# Antibody variants against a DUF4873 domain-containing protein

An arginine on a strand of the target, a DUF4873 domain-containing protein, sits at the centre of this site, where the starting antibody Fv meets it with aromatic rings and a glutamate.

Target sequence: MEDDGYDGPAVVIVGEERFATRARLLGQFQPLDGRYRWYGRLAADEALTRLVGDRGAAVILRTEEGFAEGRIGEPDLWNRYRIEGESAPPFHVPFGVEDVEPADDH

Starting design: VH: QVQLVQSGAEVKKPGSSVKVSCKASGYTFTSSSIHWVRQAPGQGLEWIGVIFPNYGKTAYNQKFKGRATITADKSTSTAYMELSSLRSEDTAVYYCARAYWDDEEAYEVLDVWGQGTLVTVSS VL: QIQLTQSPSSLSASVGDRVTITCSASSSISYLYWYQQKPGKAPKAWIYKNSNLASGVPSRFSGSGSGTDYTLTISSLQPEDFATYYCQQDYNWQWTFGGGTKVEIK

Predicted complex (target, then binder):
């Protein structure tokens, strides 16, 4: 089942700023809490790191397949952010998880 | 040649629904989003919403959420926009348009438009 | 959702005139687009990403601006430039258009 993820070009939107990057994303349904979670890595981007640093940010991630709200945290040693989300992912999932409600961790 | 060809003009009564089609040709239908934009007589452009045809992801102008439904049929390379509970204010030309997405420059622009479909709502 | 206010709503000008059209956003945006529309025709993409001319657009057109204030300028108006021009912004997947500026023969 190789179509439950994304590896390709992406745009990260933080407030009014946009950053062209690449994203490698995976996702899975969490049976215990009934939520779909997606996560991955963004390619290194010095301008994004300069803006966000290690404070983290809410973002919109746009891919060839769609878009979704997500969150980035601290970058790794190569200025690559981990990104994650708990709503409908910015990529195709075969079983209609796009209407899954966001997590209540805000 | 990239083309978007829309269905013909419609006359509707208040309270009814209309469904406008937009057939794409000359490119890979699933590679671009399709937007819907309307223009009332003598008025400006108004964005209705978008569909990403590959998997049917949509977004809507909040003004139309609950009344507009955008769908796509990949087997016929056709997008649809349905507007329900029609009122006289919905009289307009309805356009579909393809968005060109440049992933390196991080922009989208409506580069190919359909010919427009006049929907007239009258009692 | 971000409102775009175009000014003037219409103008009359002669061939050879310098014409400037403004588009003001209700809050800061990063990318603004311009479309040209002639009577009875669909709009055409004209300027994208603030200042880039779409394919086939003559070099007498230019776009500029940032933040909330944007302009479209025609350095020497030609007969084929008489049309209505619309600005458009795409923030947060709530796309909006300006009200349009009609450029007419004086």
């Amino acid at each position: 089942m190789e179509d439950d993820g994304y590896d390709g070009p992406a745009v990260v939107i933080v407030g009014e700023e946009r950053f062209a990057t690449r994203a490698r994303l995976l996702g899975q349904f969490q049976p215990l809490d009934g939520r779909y979670r997606w996560y991955g890595r963004l390619a290194a981007d010095e301008a994004l790191t300069r803006l966000v640093g290690d404070r983290g940010a809410a973002v919109i991630l746009r891919t060839e397949e769609g878009f979704a709200e997500g969150r980035i945290g601290e970058p790794d040693l190569w200025n690559r952010y981990r990104i994650e989300g708990e709503s409908a992912p910015p990529f195709h999932v075969p079983f209609g998880v796009e209407d899954v409600e966001p997590a209540d961790d805000h | 040649q990239v083309q978007l060809v829309q269905s013909g003009a419609e006359v509707k009564k208040p309270g009814s629904s209309v469904k406008v089609s937009c057939k794409a040709s000359g490119y890979t239908f699933t590679s671009s989003s399709i937007h819907w934009v309307r223009q009332a007589p003598g008025q400006g452009l108004e964005w209705i919403g978008v569909i990403f045809p590959n998997y049917g992801k949509t977004a809507y102008n909040q003004k139309f959420k609950g009344r507009a439904t955008i769908t796509a049929d990949k087997s016929t390379s056709t997008a649809y926009m349905e507007l329900s509970s029609l009122r006289s204010e919905d009289t307009a030309v309805y356009y579909c348009a393809r968005a060109y997405w440049d992933d390196e420059e991080a922009y989208e622009v409506l580069d190919v438009w359909g010919q427009g479909t006049l929907v007239t709502v009258s009692s | 959702q971000i409102q775009l206010t175009q000014s003037p709503s219409s103008l009359s000008a002669s061939v050879g005139d310098r014409v400037t059209i403004t588009c003001s956003a209700s809050s800061s945006i990063s990318y603004l687009y311009w479309y040209q529309q002639k009577p009875g025709k669909a709009p055409k993409a004209w300027i994208y990403k603030n200042s880039n001319l779409a394919s086939g657009v003559p070099s007498r057109f230019s776009g500029s601006g940032s933040g909330t204030d944007y302009t479209l300028t025609i350095s020497s108006l030609q007969p084929e430039d008489f049309a209505t021009y619309y600005c458009q912004q795409d923030y947060n997947w709530q796309w909006t258009f300006g009200g349009g500026t009609k450029v007419e023969i004086k």

All structures and binding outcomes here are computed, so experiments might tell a different story. Numbering is sequential along each chain, without an antibody scheme.

That central residue, target Arg62, touches VH Phe52 and Trp101 and pairs with VH Glu108. CDR-H2 covers the nearby target stretch from Glu65 to Phe67, while VL Tyr31 and Asp90 meet target Arg18.

## Around target Arg62 and Phe67

The first variant combines VH Asn54 to Lys with VL Trp93 to Tyr. The asparagine grazes target Glu65, and the tryptophan rests on target Phe67. Together the replacements help predicted binding, and this variant becomes the incumbent. VL Tyr93 keeps the Phe67 contact and hydrogen-bonds to target Arg62, VL Asn92 reaches target Ile60, and VH Lys54 finds no lasting partner. The new hydrogen bond may contribute, but neither replacement is tested alone.

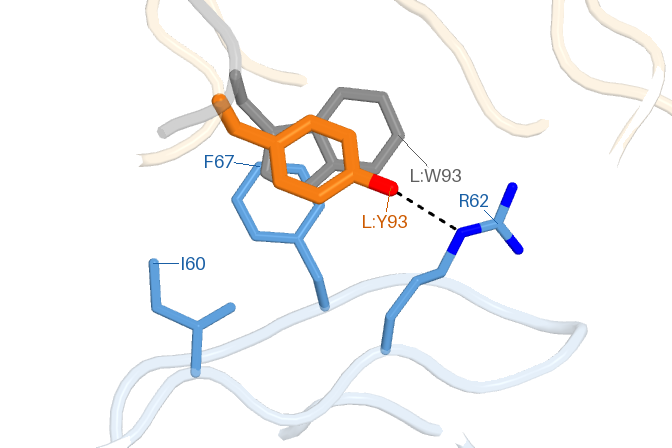
VL Trp93 to Tyr is shown with the old side chain in gray, the new one in orange, and target Ile60, Arg62 and Phe67 in blue. Only one of the repeated predictions is pictured each time, with dashes for its possible hydrogen bonds; the text counts only contacts that most of the models share.

VH Ser33 to Trp changes a CDR-H1 residue that only brushes target Arg62. With this replacement, the antibody is expected to bind far less avidly, so serine stays. No reliable bound arrangement emerges. An indole may simply be too large for the space beside the arginine.

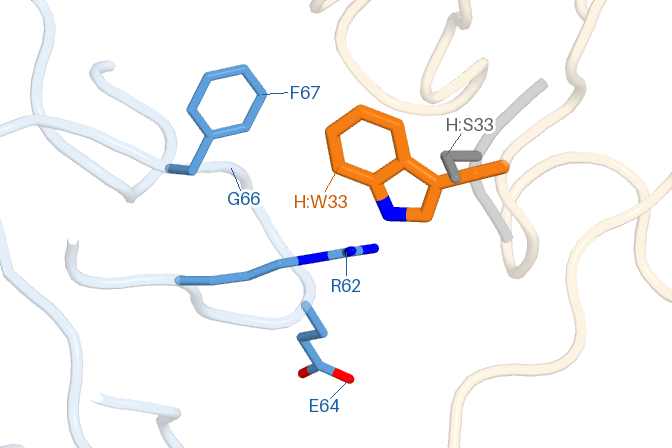
VH Ser33 to Trp appears with target Arg62, Glu64, Gly66 and Phe67.

## CDR-L1 and the target Glu16 loop

VL Ser30 to His replaces a serine that touches target Glu16 and hydrogen-bonds to its backbone. Against the target, this variant is predicted to perform worse than the incumbent and is dropped. The histidine contacts target Ile13 and Arg18 and bonds to the backbone of Gly15 and Glu16. These added contacts do not explain the loss.

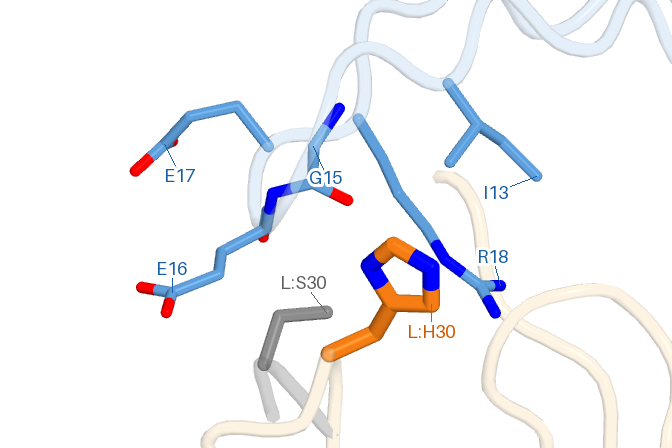
VL Ser30 to His is drawn beside target Ile13 and Gly15 through Arg18.

## The flank of CDR-H2

VH Lys57 to Val removes a side chain that hydrogen-bonds to the backbone of target Pro89. With valine in place, modelled binding is far weaker than for the incumbent, which keeps its lysine. The antibody cannot be placed on the target with confidence. A short, branched hydrocarbon probably lacks the reach and polar tip this position uses.

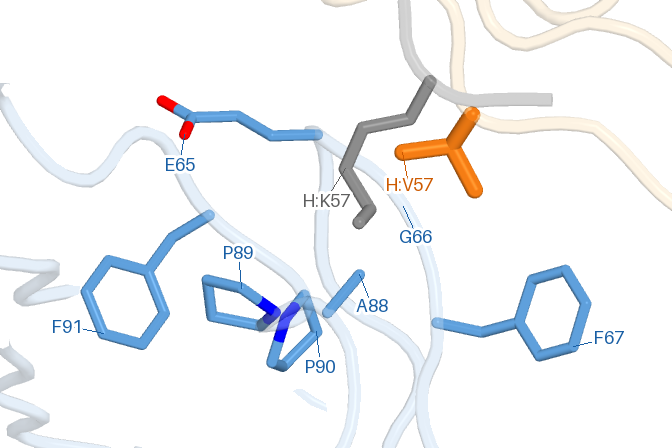
VH Lys57 to Val is shown with target Glu65 through Phe67 and Ala88 through Phe91.

## CDR-H3 at target Pro9

VH Asp103 to Pro alters a residue lying against target Pro9. Incorporating it is predicted to boost affinity, and the proline is carried forward. The Pro9 contact persists, while VH Lys54 now touches target Glu65, and VH Tyr55 gains contact with target Phe91 and a hydrogen bond to the Pro89 backbone. Proline may hold CDR-H3 in a suitable shape, and shedding a charge beside a nonpolar ring may also help.

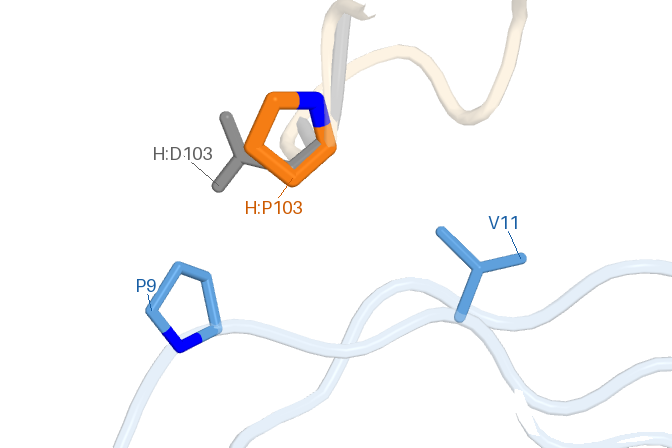
VH Asp103 to Pro appears beside target Pro9 and Val11.

VH Pro103 to Glu exchanges that ring, which rests on target Pro9, for a flexible acid. Following the replacement, the complex is computed to be less stable, and proline remains. Glutamate still reaches Pro9, but the contacts just gained by VH Lys54 and Tyr55 disappear. VH Lys57 bonds to the target Phe67 backbone, and VL Ser30 touches target Glu16. Both acids trail proline, consistent with a preference for rigidity or neutrality.

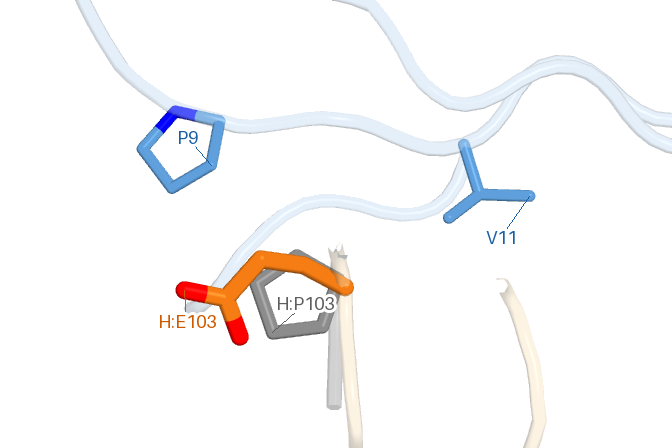
VH Pro103 to Glu appears beside target Pro9 and Val11.

## The aromatic positions of VH

Consider VH Tyr55 to His. The tyrosine spans target Glu65, Gly66, Pro90, Phe91 and His92 and hydrogen-bonds to the Pro89 backbone. The replacement leaves predicted binding about the same, so the incumbent stands. Histidine keeps that bond and much of the packing, which may explain the tie. Elsewhere, the VH Lys54 backbone bonds to target His92, and VL Ser30 to target Arg18.

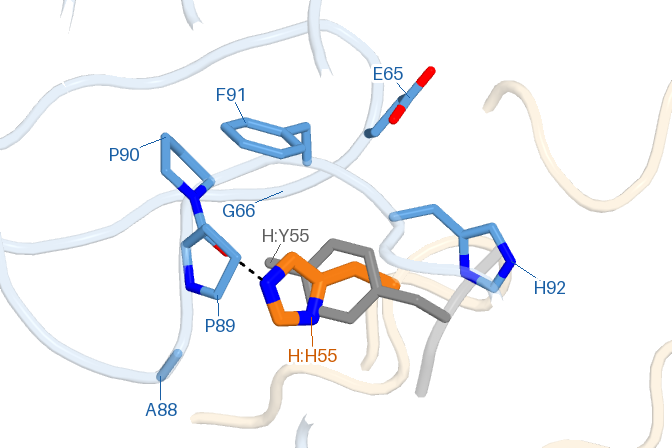
VH Tyr55 to His is drawn with target Glu65, Gly66 and Ala88 through His92.

VH Phe52 to Asn replaces a ring lying across target Arg62, Glu65, Gly66 and Phe67. With asparagine, the antibody is predicted to bind far less avidly, and phenylalanine is retained. The modelled complex is too uncertain to read contacts from. Glycine leaves the target backbone open to a flat ring, and a small amide probably cannot cover the same surface.

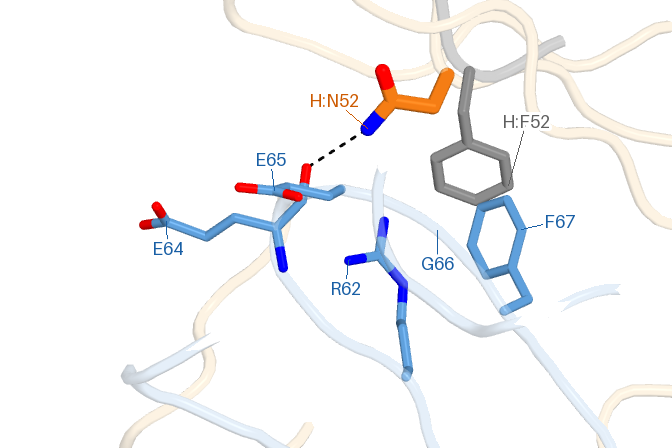
VH Phe52 to Asn is shown with target Arg62 and Glu64 through Phe67.

VH Trp101 to Gln changes the CDR-H3 residue covering target Val11, Arg62, Thr63 and Glu64. This variant performs far worse than the incumbent in the predictions and is set aside. It yields no dependable binding geometry. The likely cause is loss of the broad indole face, which bridges target strands as glutamine cannot.

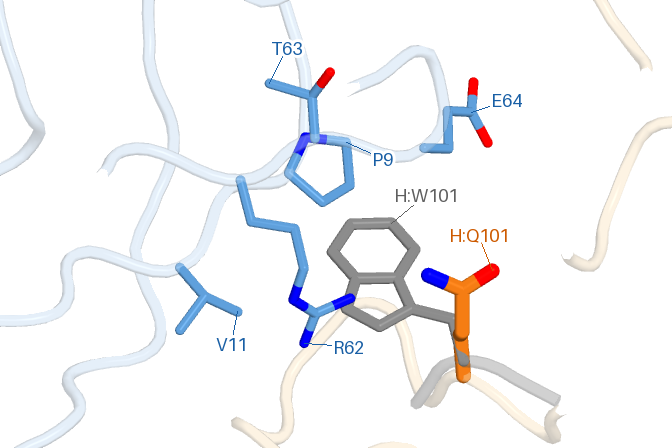
VH Trp101 to Gln appears with target Pro9, Val11 and Arg62 through Glu64.

## The tip of CDR-H2

VH Tyr55 to Ser returns to the ring between target Glu65 and the Pro89 to His92 segment. With serine in place, computed binding is stronger, making this the incumbent. Serine gives up the ring's contacts and hydrogen-bonds to the target Glu65 backbone. The VH Lys54 backbone bonds to target His92, and VL Tyr93 settles against target Arg62. A small polar side chain may let the loop seat more comfortably.

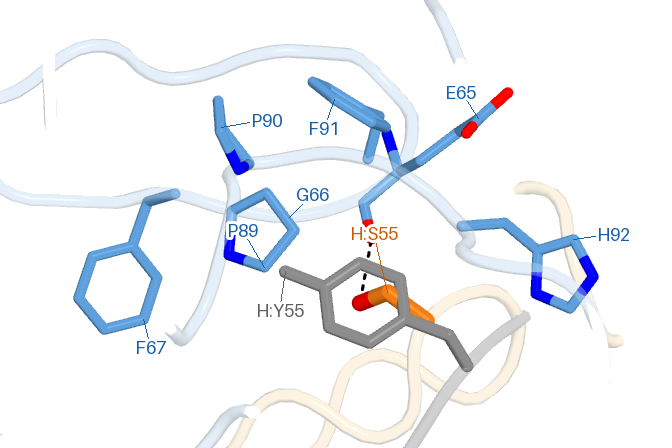
VH Tyr55 to Ser is drawn with target Glu65 through Phe67 and Pro89 through His92.

VH Ser55 to Arg trades the hydroxyl bonded to the target Glu65 backbone for a long, charged group. Following this change, the modelled complex is less stable, so serine stays. Arginine only skims target Ala88, Pro89, Phe91 and His92. VH Lys54 gains a salt bridge to target Glu65 but loses its His92 bond, and VL Tyr93 no longer lies against target Arg62. The arginine seems to add bulk without finding a firm partner.

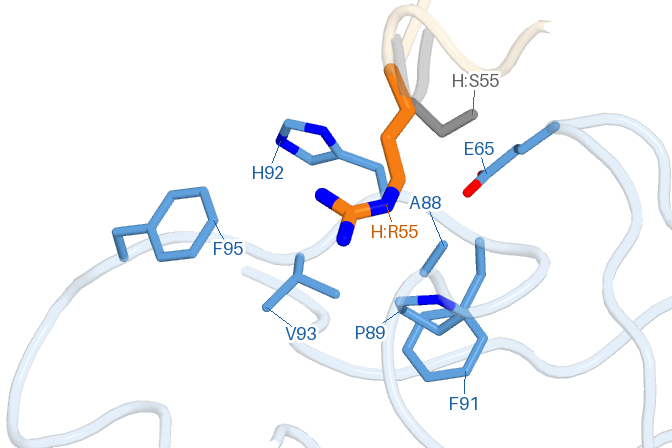
VH Ser55 to Arg is shown near target Glu65, Ala88, Pro89, Phe91 and His92.

## Across target Arg18, Arg62 and Phe67

The next variant pairs VH Ala106 to Val with VL Tyr93 to Phe. The alanine touches target Val11 and Arg18, bonding to the latter through its own backbone. The tyrosine lies against target Arg62 and Phe67 and hydrogen-bonds to the arginine. The pair makes little difference to predicted binding and is not adopted. Both hydrogen bonds go, while valine adds contact with target Ala20 and phenylalanine with target Ile60. Extra nonpolar contact may offset the lost bonds, though the separate effects are unknown.

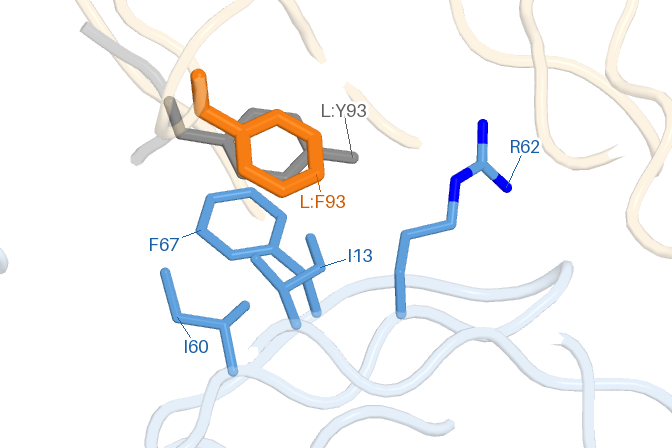
VL Tyr93 to Phe appears with target Ile13, Ile60, Arg62 and Phe67.

VH Glu108 to Met comes with VL Tyr31 to Asp. The glutamate forms a salt bridge with target Arg62, and the tyrosine leans on target Arg18. With both replaced, the antibody is expected to bind far less avidly, and the incumbent holds. Methionine hardly reaches Arg62, although aspartate forms a salt bridge with Arg18. VH Phe52 loses its packing against Arg62, as does VH Ala106 against Arg18, while VH Lys57 gains a bond to the target Phe67 backbone. Leaving Arg62 without its countercharge is plausibly costly, but either replacement could be responsible.

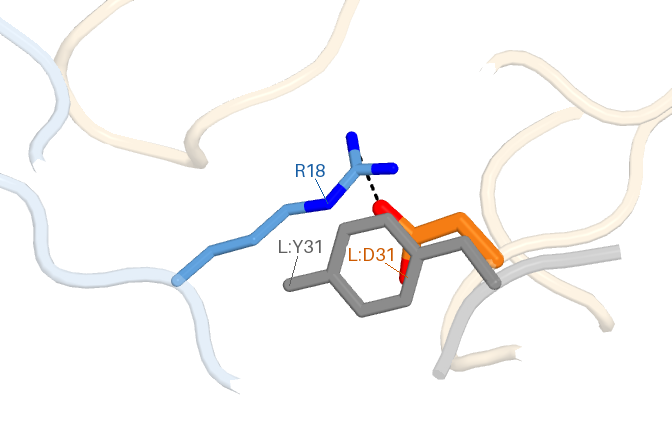
VL Tyr31 to Asp is drawn beside target Arg18.

VH Lys57 to Arg changes a residue that now rests on target Phe67. Against the target, this variant is predicted to perform on par with the incumbent, so lysine remains. Arginine keeps that contact and hydrogen-bonds to the Phe67 backbone. Set beside the valine result, this suggests that either long, positive side chain will serve.

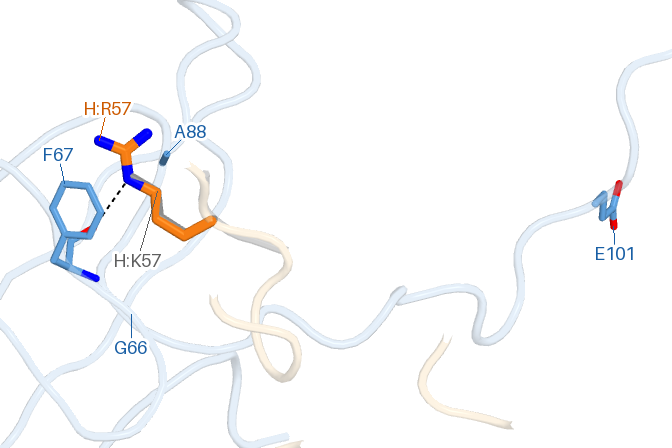
VH Lys57 to Arg is shown with target Gly66, Phe67, Ala88 and Glu101.

Another variant joins VH Ser33 to Trp with VL Tyr31 to Asp, replacing residues that respectively brush target Arg62 and lean on target Arg18. With both in place, predicted binding is far weaker than for the incumbent, and neither is kept. The aspartate again pairs with Arg18. The tryptophan covers target Arg62, Gly66 and Phe67, all of which VH Phe52 loses. Competition between the rings would fit the poor result for tryptophan alone, while the aspartate's share remains unresolved.

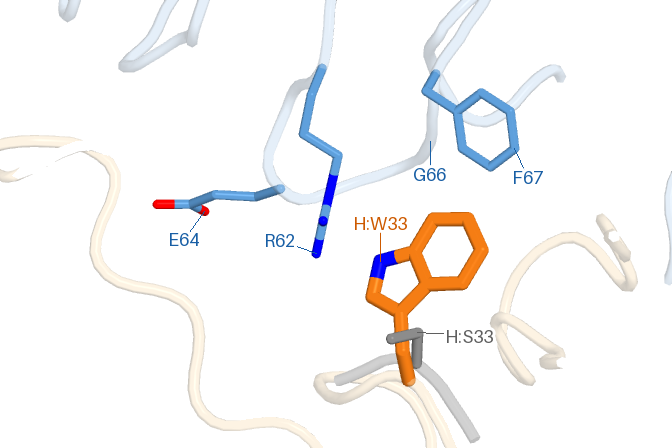
VH Ser33 to Trp is drawn with target Arg62, Glu64, Gly66 and Phe67.

## The whole interface

The best design carries VH Asn54 to Lys, VH Tyr55 to Ser, VH Asp103 to Pro and VL Trp93 to Tyr. It is predicted to bind far better than the start, with a confidently modelled interface.

Final design: VH: QVQLVQSGAEVKKPGSSVKVSCKASGYTFTSSSIHWVRQAPGQGLEWIGVIFPKSGKTAYNQKFKGRATITADKSTSTAYMELSSLRSEDTAVYYCARAYWDPEEAYEVLDVWGQGTLVTVSS VL: QIQLTQSPSSLSASVGDRVTITCSASSSISYLYWYQQKPGKAPKAWIYKNSNLASGVPSRFSGSGSGTDYTLTISSLQPEDFATYYCQQDYNYQWTFGGGTKVEIK

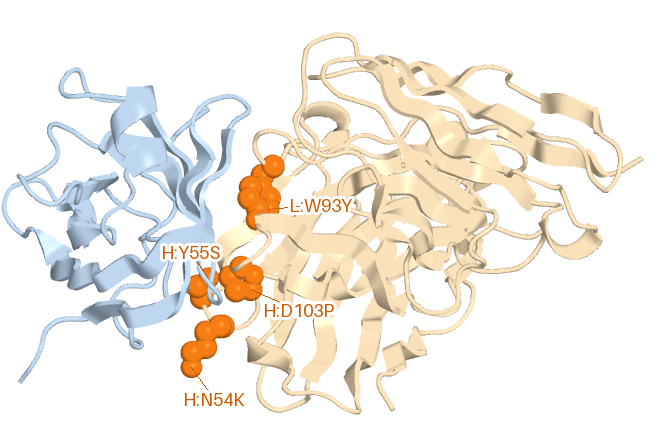
The final complex shows the target in pale blue and the antibody in pale orange, with side chains that differ from the start as orange spheres.

The predictions favor enclosing target Arg62 with broad aromatic faces at VH 52 and 101. The best design also offers it an acid at VH 108 and a tyrosine at VL 93, and meets target Arg18 with VL Tyr31, VL Asp90 and the VH Ala106 backbone, though none of these is tested alone. Around that core, the preferred side chains are long and positive at VH 57, proline at VH 103, and serine at VH 55 and VL 30.

They disfavor tryptophan at VH 33, small amides in place of the core rings, valine at VH 57, acids at VH 103, arginine at VH 55 and histidine at VL 30. At the rim, a small residue with a well-placed hydrogen bond to the target backbone can give better predicted binding than a larger one that touches more.